# Substitutions in a minibinder against a DUF3833 family protein

The target is a DUF3833 family protein from Nitrobacteraceae, or possibly one domain of it. Its binding site consists mostly of β-strands, together with nearby loops.

Target sequence: MLESLVGGLLKRATITAHGELDADTDTVFFTETYTFDDGHSDTLRWTIHKVAEGQYTGHENRLEGEATGEQAGCAFHWKYTRDTPQGDGKSFKLNFDYWFYGIDNKVCIVRGSAGRAGIPFATAHVTYRKFP

Starting sequence of the 73-residue minibinder: DEEFEADYVLEPSFKSKEVMRIFLRYFFDDLGSDRGIESARQLIRYSARRGDEKSAKAAKEILPELQRAKAEE

Computed backbone of the complex, before any changes:
Amino acid sequence: MLESLVGGLLKRATITAHGELDADTDTVFFTETYTFDDGHSDTLRWTIHKVAEGQYTGHENRLEGEATGEQAGCAFHWKYTRDTPQGDGKSFKLNFDYWFYGIDNKVCIVRGSAGRAGIPFATAHVTYRKFP
Amino acid sequence: DEEFEADYVLEPSFKSKEVMRIFLRYFFDDLGSDRGIESARQLIRYSARRGDEKSAKAAKEILPELQRAKAEE
């Protein structure tokens, strides 16, 4: 267990997530729940709007400002600043910078970083799989 | 509607001792703290185990500075 030791930068979790598209408003509702290996959980309930071709914004309860997204070919770049809970009652504002890569119709990998003030302190590795 | 499951890993990664110093000040108020010193020690072990030579070097380099800062307080 290293989560408290390095200010919550070392984390391992399983995510379960659900996504819905409202095509009438070009809005995606995406809810993801992290279950961390120390037992705490964190749920992000995203509302994501398409604001122009290949450009998106998003919101959830812990954000500082807005999340922004940009489609770049087969990749999607998602950035935000979030007051991130650590599981011990503390939270820290972290800047997240994620790249989503669709591998096929069932698998998406994510690579990114977490940091502060433009300085990355940690790397993120995520593999999403769609339920059949 | 779509349902997903994912595996998530977030790991510390420091390019230099200077980056680690900034991190420690942000998270631990004081460079000379027992928590900061223990963080550096554990980061050495963790980074070396995972083959992250930059983070391990950063932690090895900053540890004497943290120890000196604690001793001067």

All structures here are computer models, and all effects on binding are predicted from them rather than measured. Each mutant is compared with the parent sequence, meaning the best design so far.

1. Q: Is the interaction with the target likely to be reinforced by S39Y, in the binder's second helix? A: Yes, it is predicted to be reinforced. Ser39 rests against target Leu5, whereas Tyr39 meets target Leu9. The larger ring probably covers this hydrophobic loop residue in a way serine cannot. S39Y joins the parent sequence.

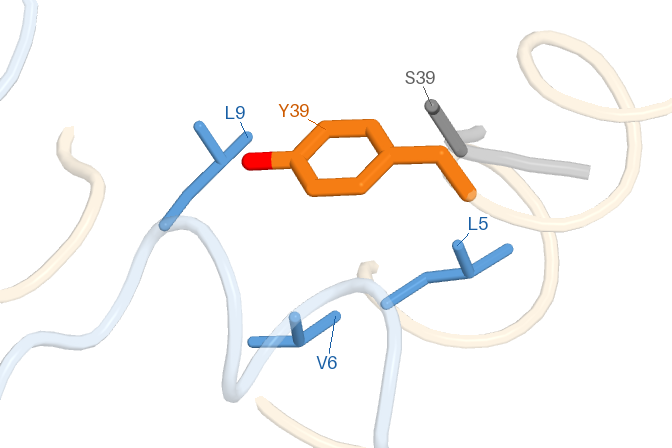
S39Y near target Leu5, Val6 and Leu9, with the old side chain gray, the new one orange and target residues blue. The close-ups each come from a single predicted structure, whose polar contacts are dashed; the text goes by what most predictions agree on, which may be fewer bonds.

2. Q: Hypothetically, would L10F, in the binder's strand, make binding worse or better? A: Worse, by prediction. Binder Leu10 fits among target Lys11, Ala114, Ala122, Thr123 and Ala124. Phenylalanine keeps the backbone hydrogen bond to Lys11 but loses Thr123 and Ala124, suggesting that a flat ring fits less well than a branched chain. Leucine stays.

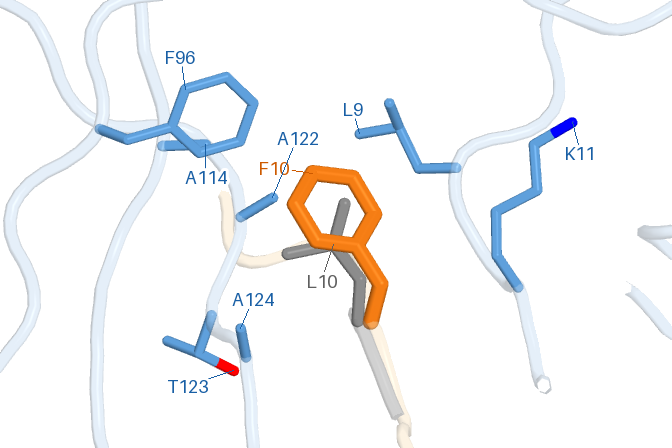
L10F amid target Lys11, Ala114, Ala122, Thr123 and Ala124.

3. Q: How would you rate F27V, in the binder's first helix, for its effect on binding? A: Highly beneficial, the models predict. Phe27 touches target Phe92, Leu94 and Phe121, while valine keeps only Phe92. However, binder Val19 now reaches target Phe121, and binder Ile22 reaches target Ile119, so removing bulk may let the helix settle better. F27V is carried forward.

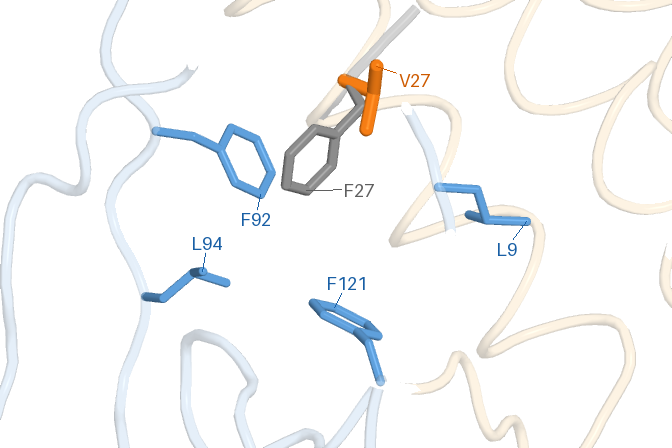
F27V beside target Leu9, Phe92, Leu94 and Phe121.

4. Q: Is L31G, further along that helix, likely to reinforce the interaction? A: No, it is expected to undermine it severely. Leu31 lies against target Gln86, Lys90 and Phe92, and its backbone hydrogen-bonds to Lys90. Glycine holds none of these contacts, and its flexibility may also loosen the helix. Leu31 is retained.

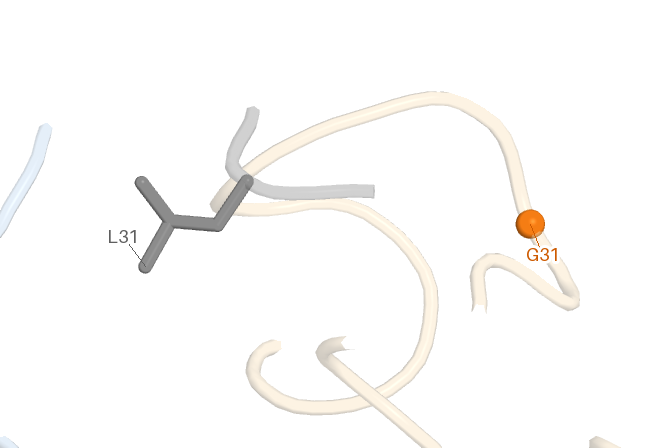
L31G, with the old binder laid onto the new pose and no target residue near enough to draw.

5. Q: Would Y8V, in the strand, make this a worse or a better binder? A: Much worse, as modelled. Both residues pair with the backbone of target Ala13 and touch target Ile15, Tyr34 and Val126, but valine falls short of target Phe36. Binder Tyr39 also loses its hydrogen bond to target Gly8. Although valine suits strands, this aromatic patch seems to need tyrosine's reach. Tyr8 stays.

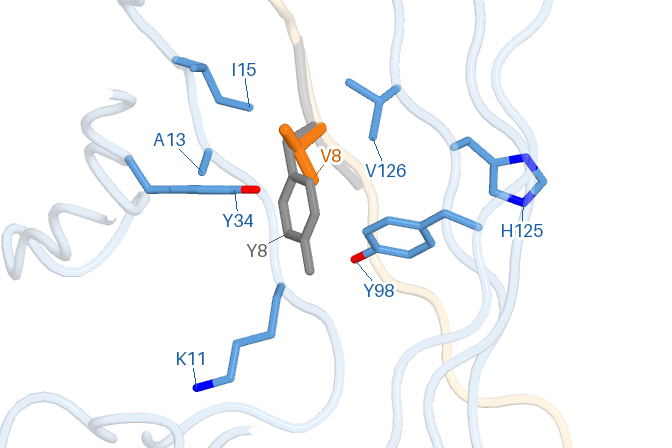
Y8V among target Ala13, Ile15, Tyr34 and Val126.

6. Q: How does R45T, in the second helix, rate as a change to binding? A: Neutral, by prediction. Neither arginine nor threonine makes lasting contact with the target, which probably explains why length and charge matter little here. The parent sequence is unchanged.

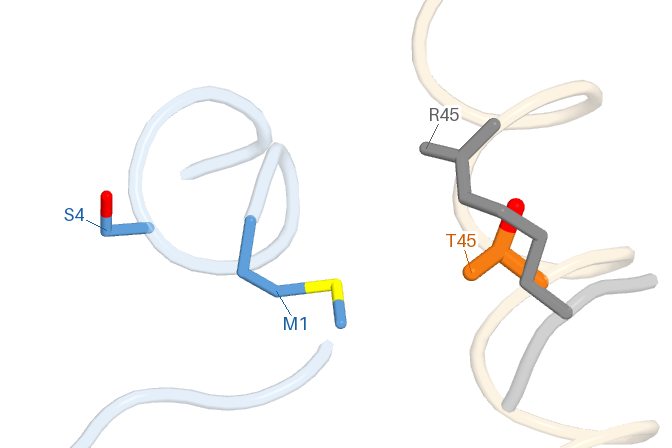
R45T with target Met1 and Ser4.

7. Q: Is the interaction likely to be reinforced by D7S, in the strand? A: No, it is predicted to stay about as it is. Serine gives up the salt bridge from Asp7 to target Arg129 but preserves backbone pairing with target Thr127. The charge pair apparently adds little. The substitution is not adopted.

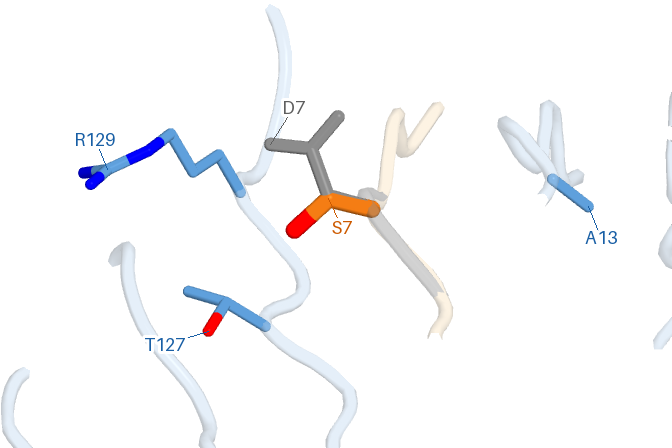
D7S beside target Ala13, Thr127 and Arg129.

8. Q: Hypothetically, would R49I, in the second helix, worsen or improve binding? A: Neither, according to the models. Arg49 only grazes target Leu2, and isoleucine finds no stable partner, so its hydrophobic surface seems to go unused. Arg49 remains.

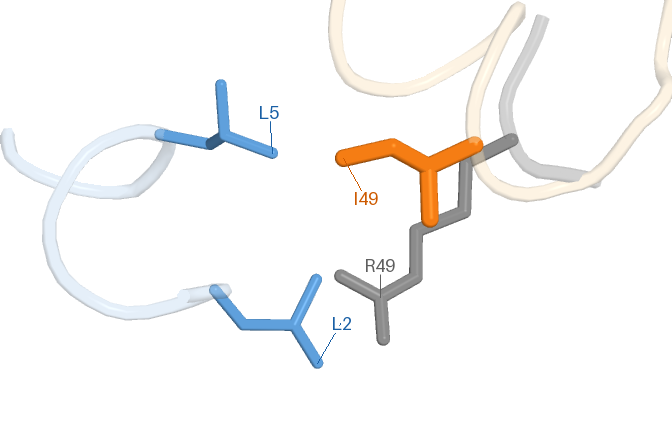
R49I with target Leu2 and Leu5.

9. Q: How would you rate the strand substitution E5Y? A: Harmful to predicted binding. Like Glu5, tyrosine pairs with the backbone of target Arg129 and touches target Phe131, and it additionally leans on Arg129. Elsewhere, contacts shift both ways: binder Leu10, for example, trades target Ala114 for target Leu9. The contacts do not clearly explain the result. Glu5 stays.

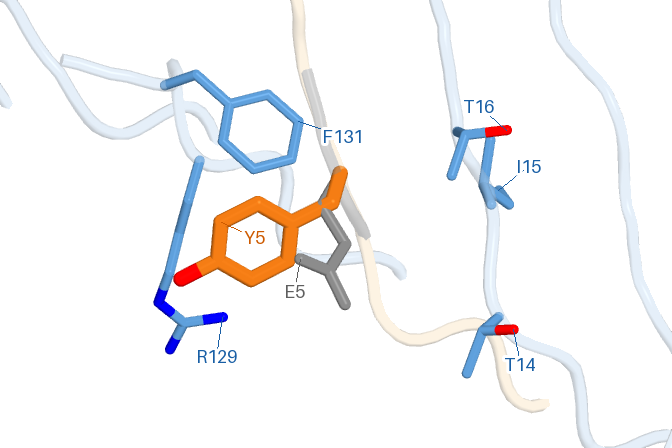
E5Y near target Thr14, Arg129 and Phe131.

10. Q: Is F23M, in the first helix, likely to strengthen the interaction? A: No, it is expected to weaken it. Phe23 spans target Leu9, Phe92 and Phe121, while methionine misses Phe92. A rigid ring probably bridges this hydrophobic cluster better than a flexible chain. Phe23 is kept.

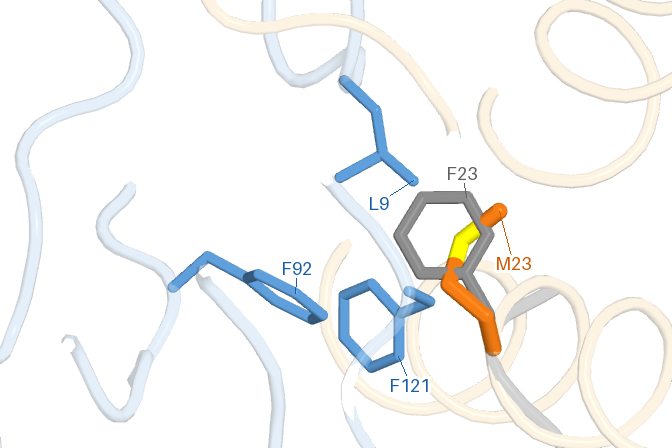
F23M among target Leu9, Phe92 and Phe121.

11. Q: Would Y26G, in the same helix, make binding worse or better? A: Far worse, by prediction. Tyr26 nestles against target Phe92, Arg116 and Phe121, whereas glycine merely brushes the first two. Removing the ring likely uncovers this surface, and glycine may also destabilize the helix. The parent sequence keeps Tyr26.

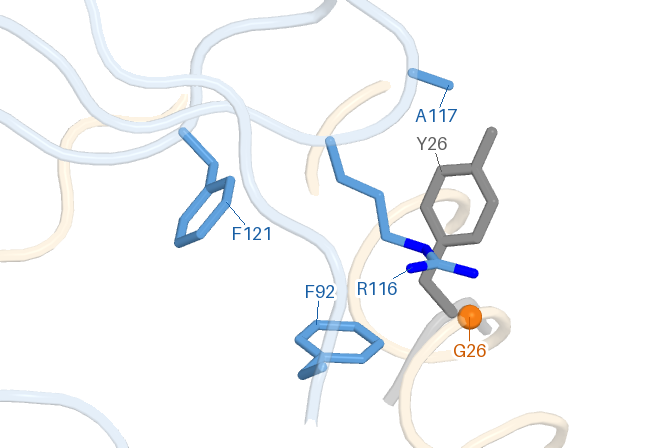
Y26G beside target Phe92, Arg116, Ala117 and Phe121.

12. Q: How does D1G, at the binder's N-terminus, rate? A: Beneficial to computed binding. Asp1 touches target His18 and Glu20, putting two negative charges close together. Glycine instead makes a backbone hydrogen bond to Glu20, and binder Glu2 gains one to His18. Relief of repulsion is a plausible cause. Binder Val19 and Ile22 lose target Phe121, as they do in the neutral mutants, so those contacts seem dispensable. D1G enters the parent sequence.

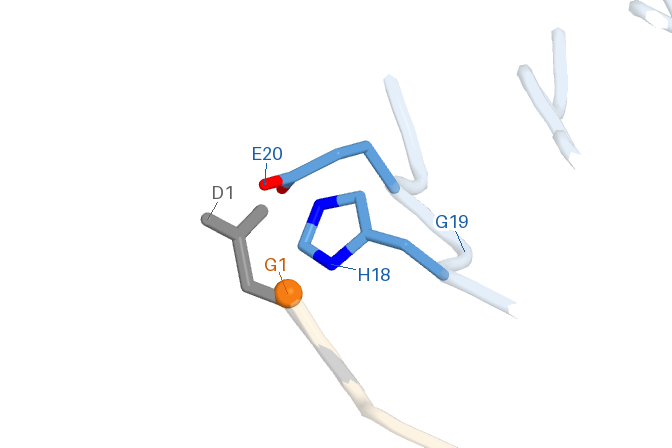
D1G next to target His18, Gly19 and Glu20.

13. Q: Is the interaction likely to be reinforced by Y39T, in the second helix? A: No, it is predicted to be greatly undermined. Tyr39 covers target Gly8 and Leu9 and hydrogen-bonds to the Gly8 backbone. Threonine only skims target Val6 and Gly7. Like the original serine, it has a hydroxyl but apparently lacks the reach and surface this loop favors. Tyr39 stays.

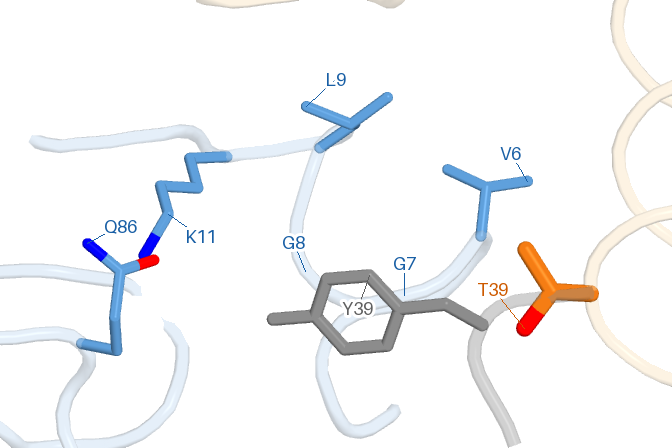
Y39T by target Val6, Gly7, Gly8 and Leu9.

14. Q: With Gly1 now in the parent sequence, would Y26G make binding worse or better? A: Again far worse, as modelled. The tyrosine's packing against target Phe92 and Arg116 dwindles to glancing contact. Tyr26 does not touch target Phe121 in this parent, so the penalty appears not to depend on that contact. The mutant is set aside.

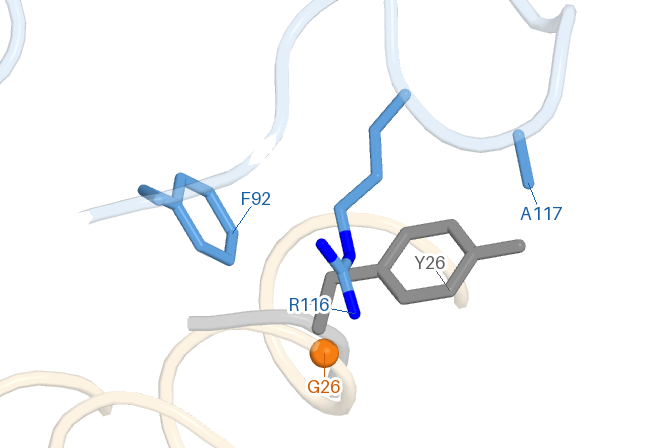
Y26G with target Phe92, Arg116 and Ala117.

15. Q: How would you rate Y26S at that same position? A: Very harmful to expected binding. Serine also scarcely reaches target Phe92 and Arg116, and binder Ile22 loses target Ile119. Because serine is less flexible than glycine, the missing ring is the likelier common cause. Tyr26 remains.

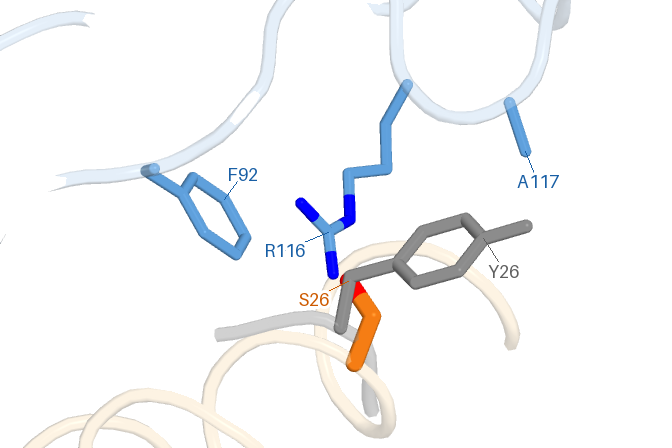
Y26S with target Phe92, Arg116 and Ala117.

16. Q: Is A6S, in the strand, likely to reinforce the interaction? A: No, the prediction is a sharp weakening. Serine keeps alanine's contacts with target Ile15 and Tyr128 and adds a hydrogen bond to the backbone of target Thr127. Meanwhile, binder Asp7 loses its backbone pairing with Thr127 and its salt bridge to target Arg129, and binder Tyr8 loses target Phe36. The hydroxyl may compete with strand pairing in a hydrophobic spot. Ala6 stays.

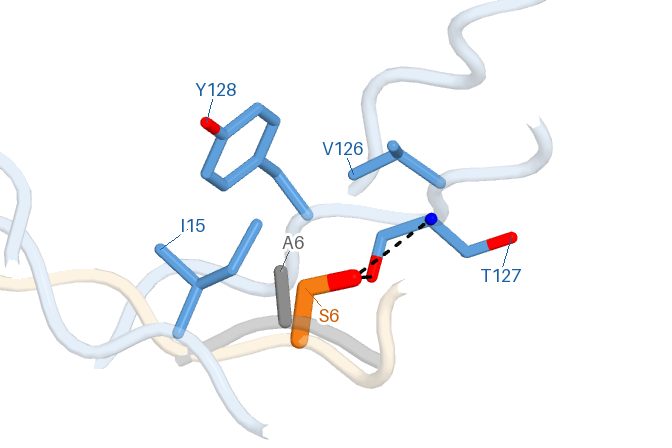
A6S among target Ile15, Val126, Thr127 and Tyr128.

17. Q: Hypothetically, would L10G make the binder worse or better? A: Worse, the models suggest. Glycine preserves backbone pairing with target Lys11 but gives up leucine's packing against target Lys11, Ala114, Ala122 and Ala124. Together with L10F, this points to a space suited to a medium-sized aliphatic side chain. Leucine is retained.

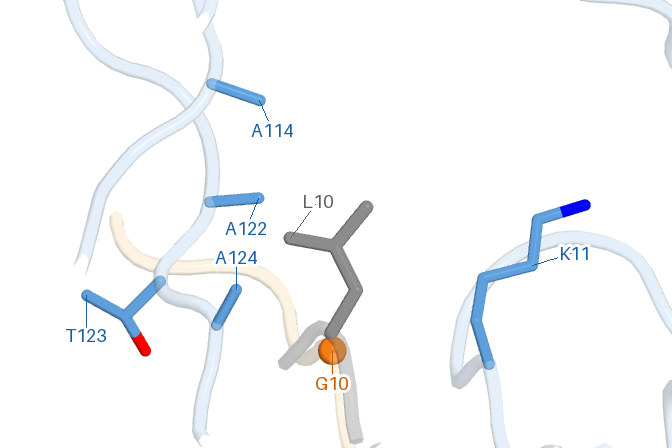
L10G amid target Lys11, Ala114, Ala122 and Ala124.

The best design overall is D1G+F27V+S39Y. It is predicted to bind far better than the starting design, and its interface is modelled with confidence.

Final sequence: GEEFEADYVLEPSFKSKEVMRIFLRYVFDDLGSDRGIEYARQLIRYSARRGDEKSAKAAKEILPELQRAKAEE

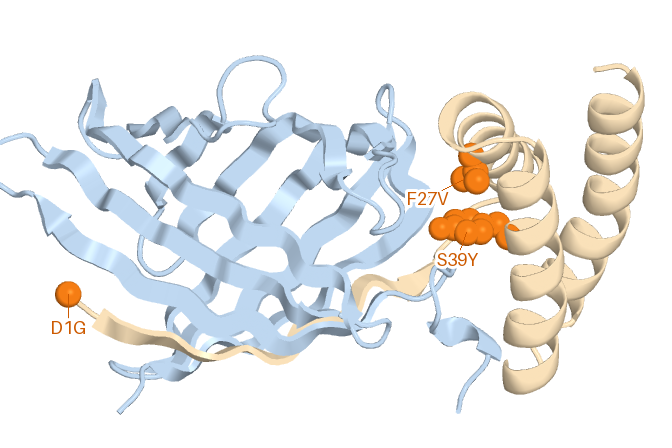
The final complex, with the target pale blue, the binder pale orange and the D1G+F27V+S39Y substitutions as orange spheres.

Against this target, the predictions favor a binder strand that pairs with target strands on both sides. Along it, they prefer a small nonpolar alanine at position 6, a long aromatic tyrosine at 8 and leucine at 10. From the first helix, they favor aromatic rings at 23 and 26, a compact valine at 27 and leucine at 31, all gathered around target Phe92. From the second, they favor tyrosine at 39, reaching target Gly8 and Leu9.

Binder positions 7, 45 and 49 tolerate the substitutions tried. The predictions argue against an acidic residue beside target Glu20 and, on the binder, against tyrosine at 5, a hydroxyl at 6, phenylalanine at 10 or 27, and trimming the side chains at 8, 10, 23, 26, 31 or 39.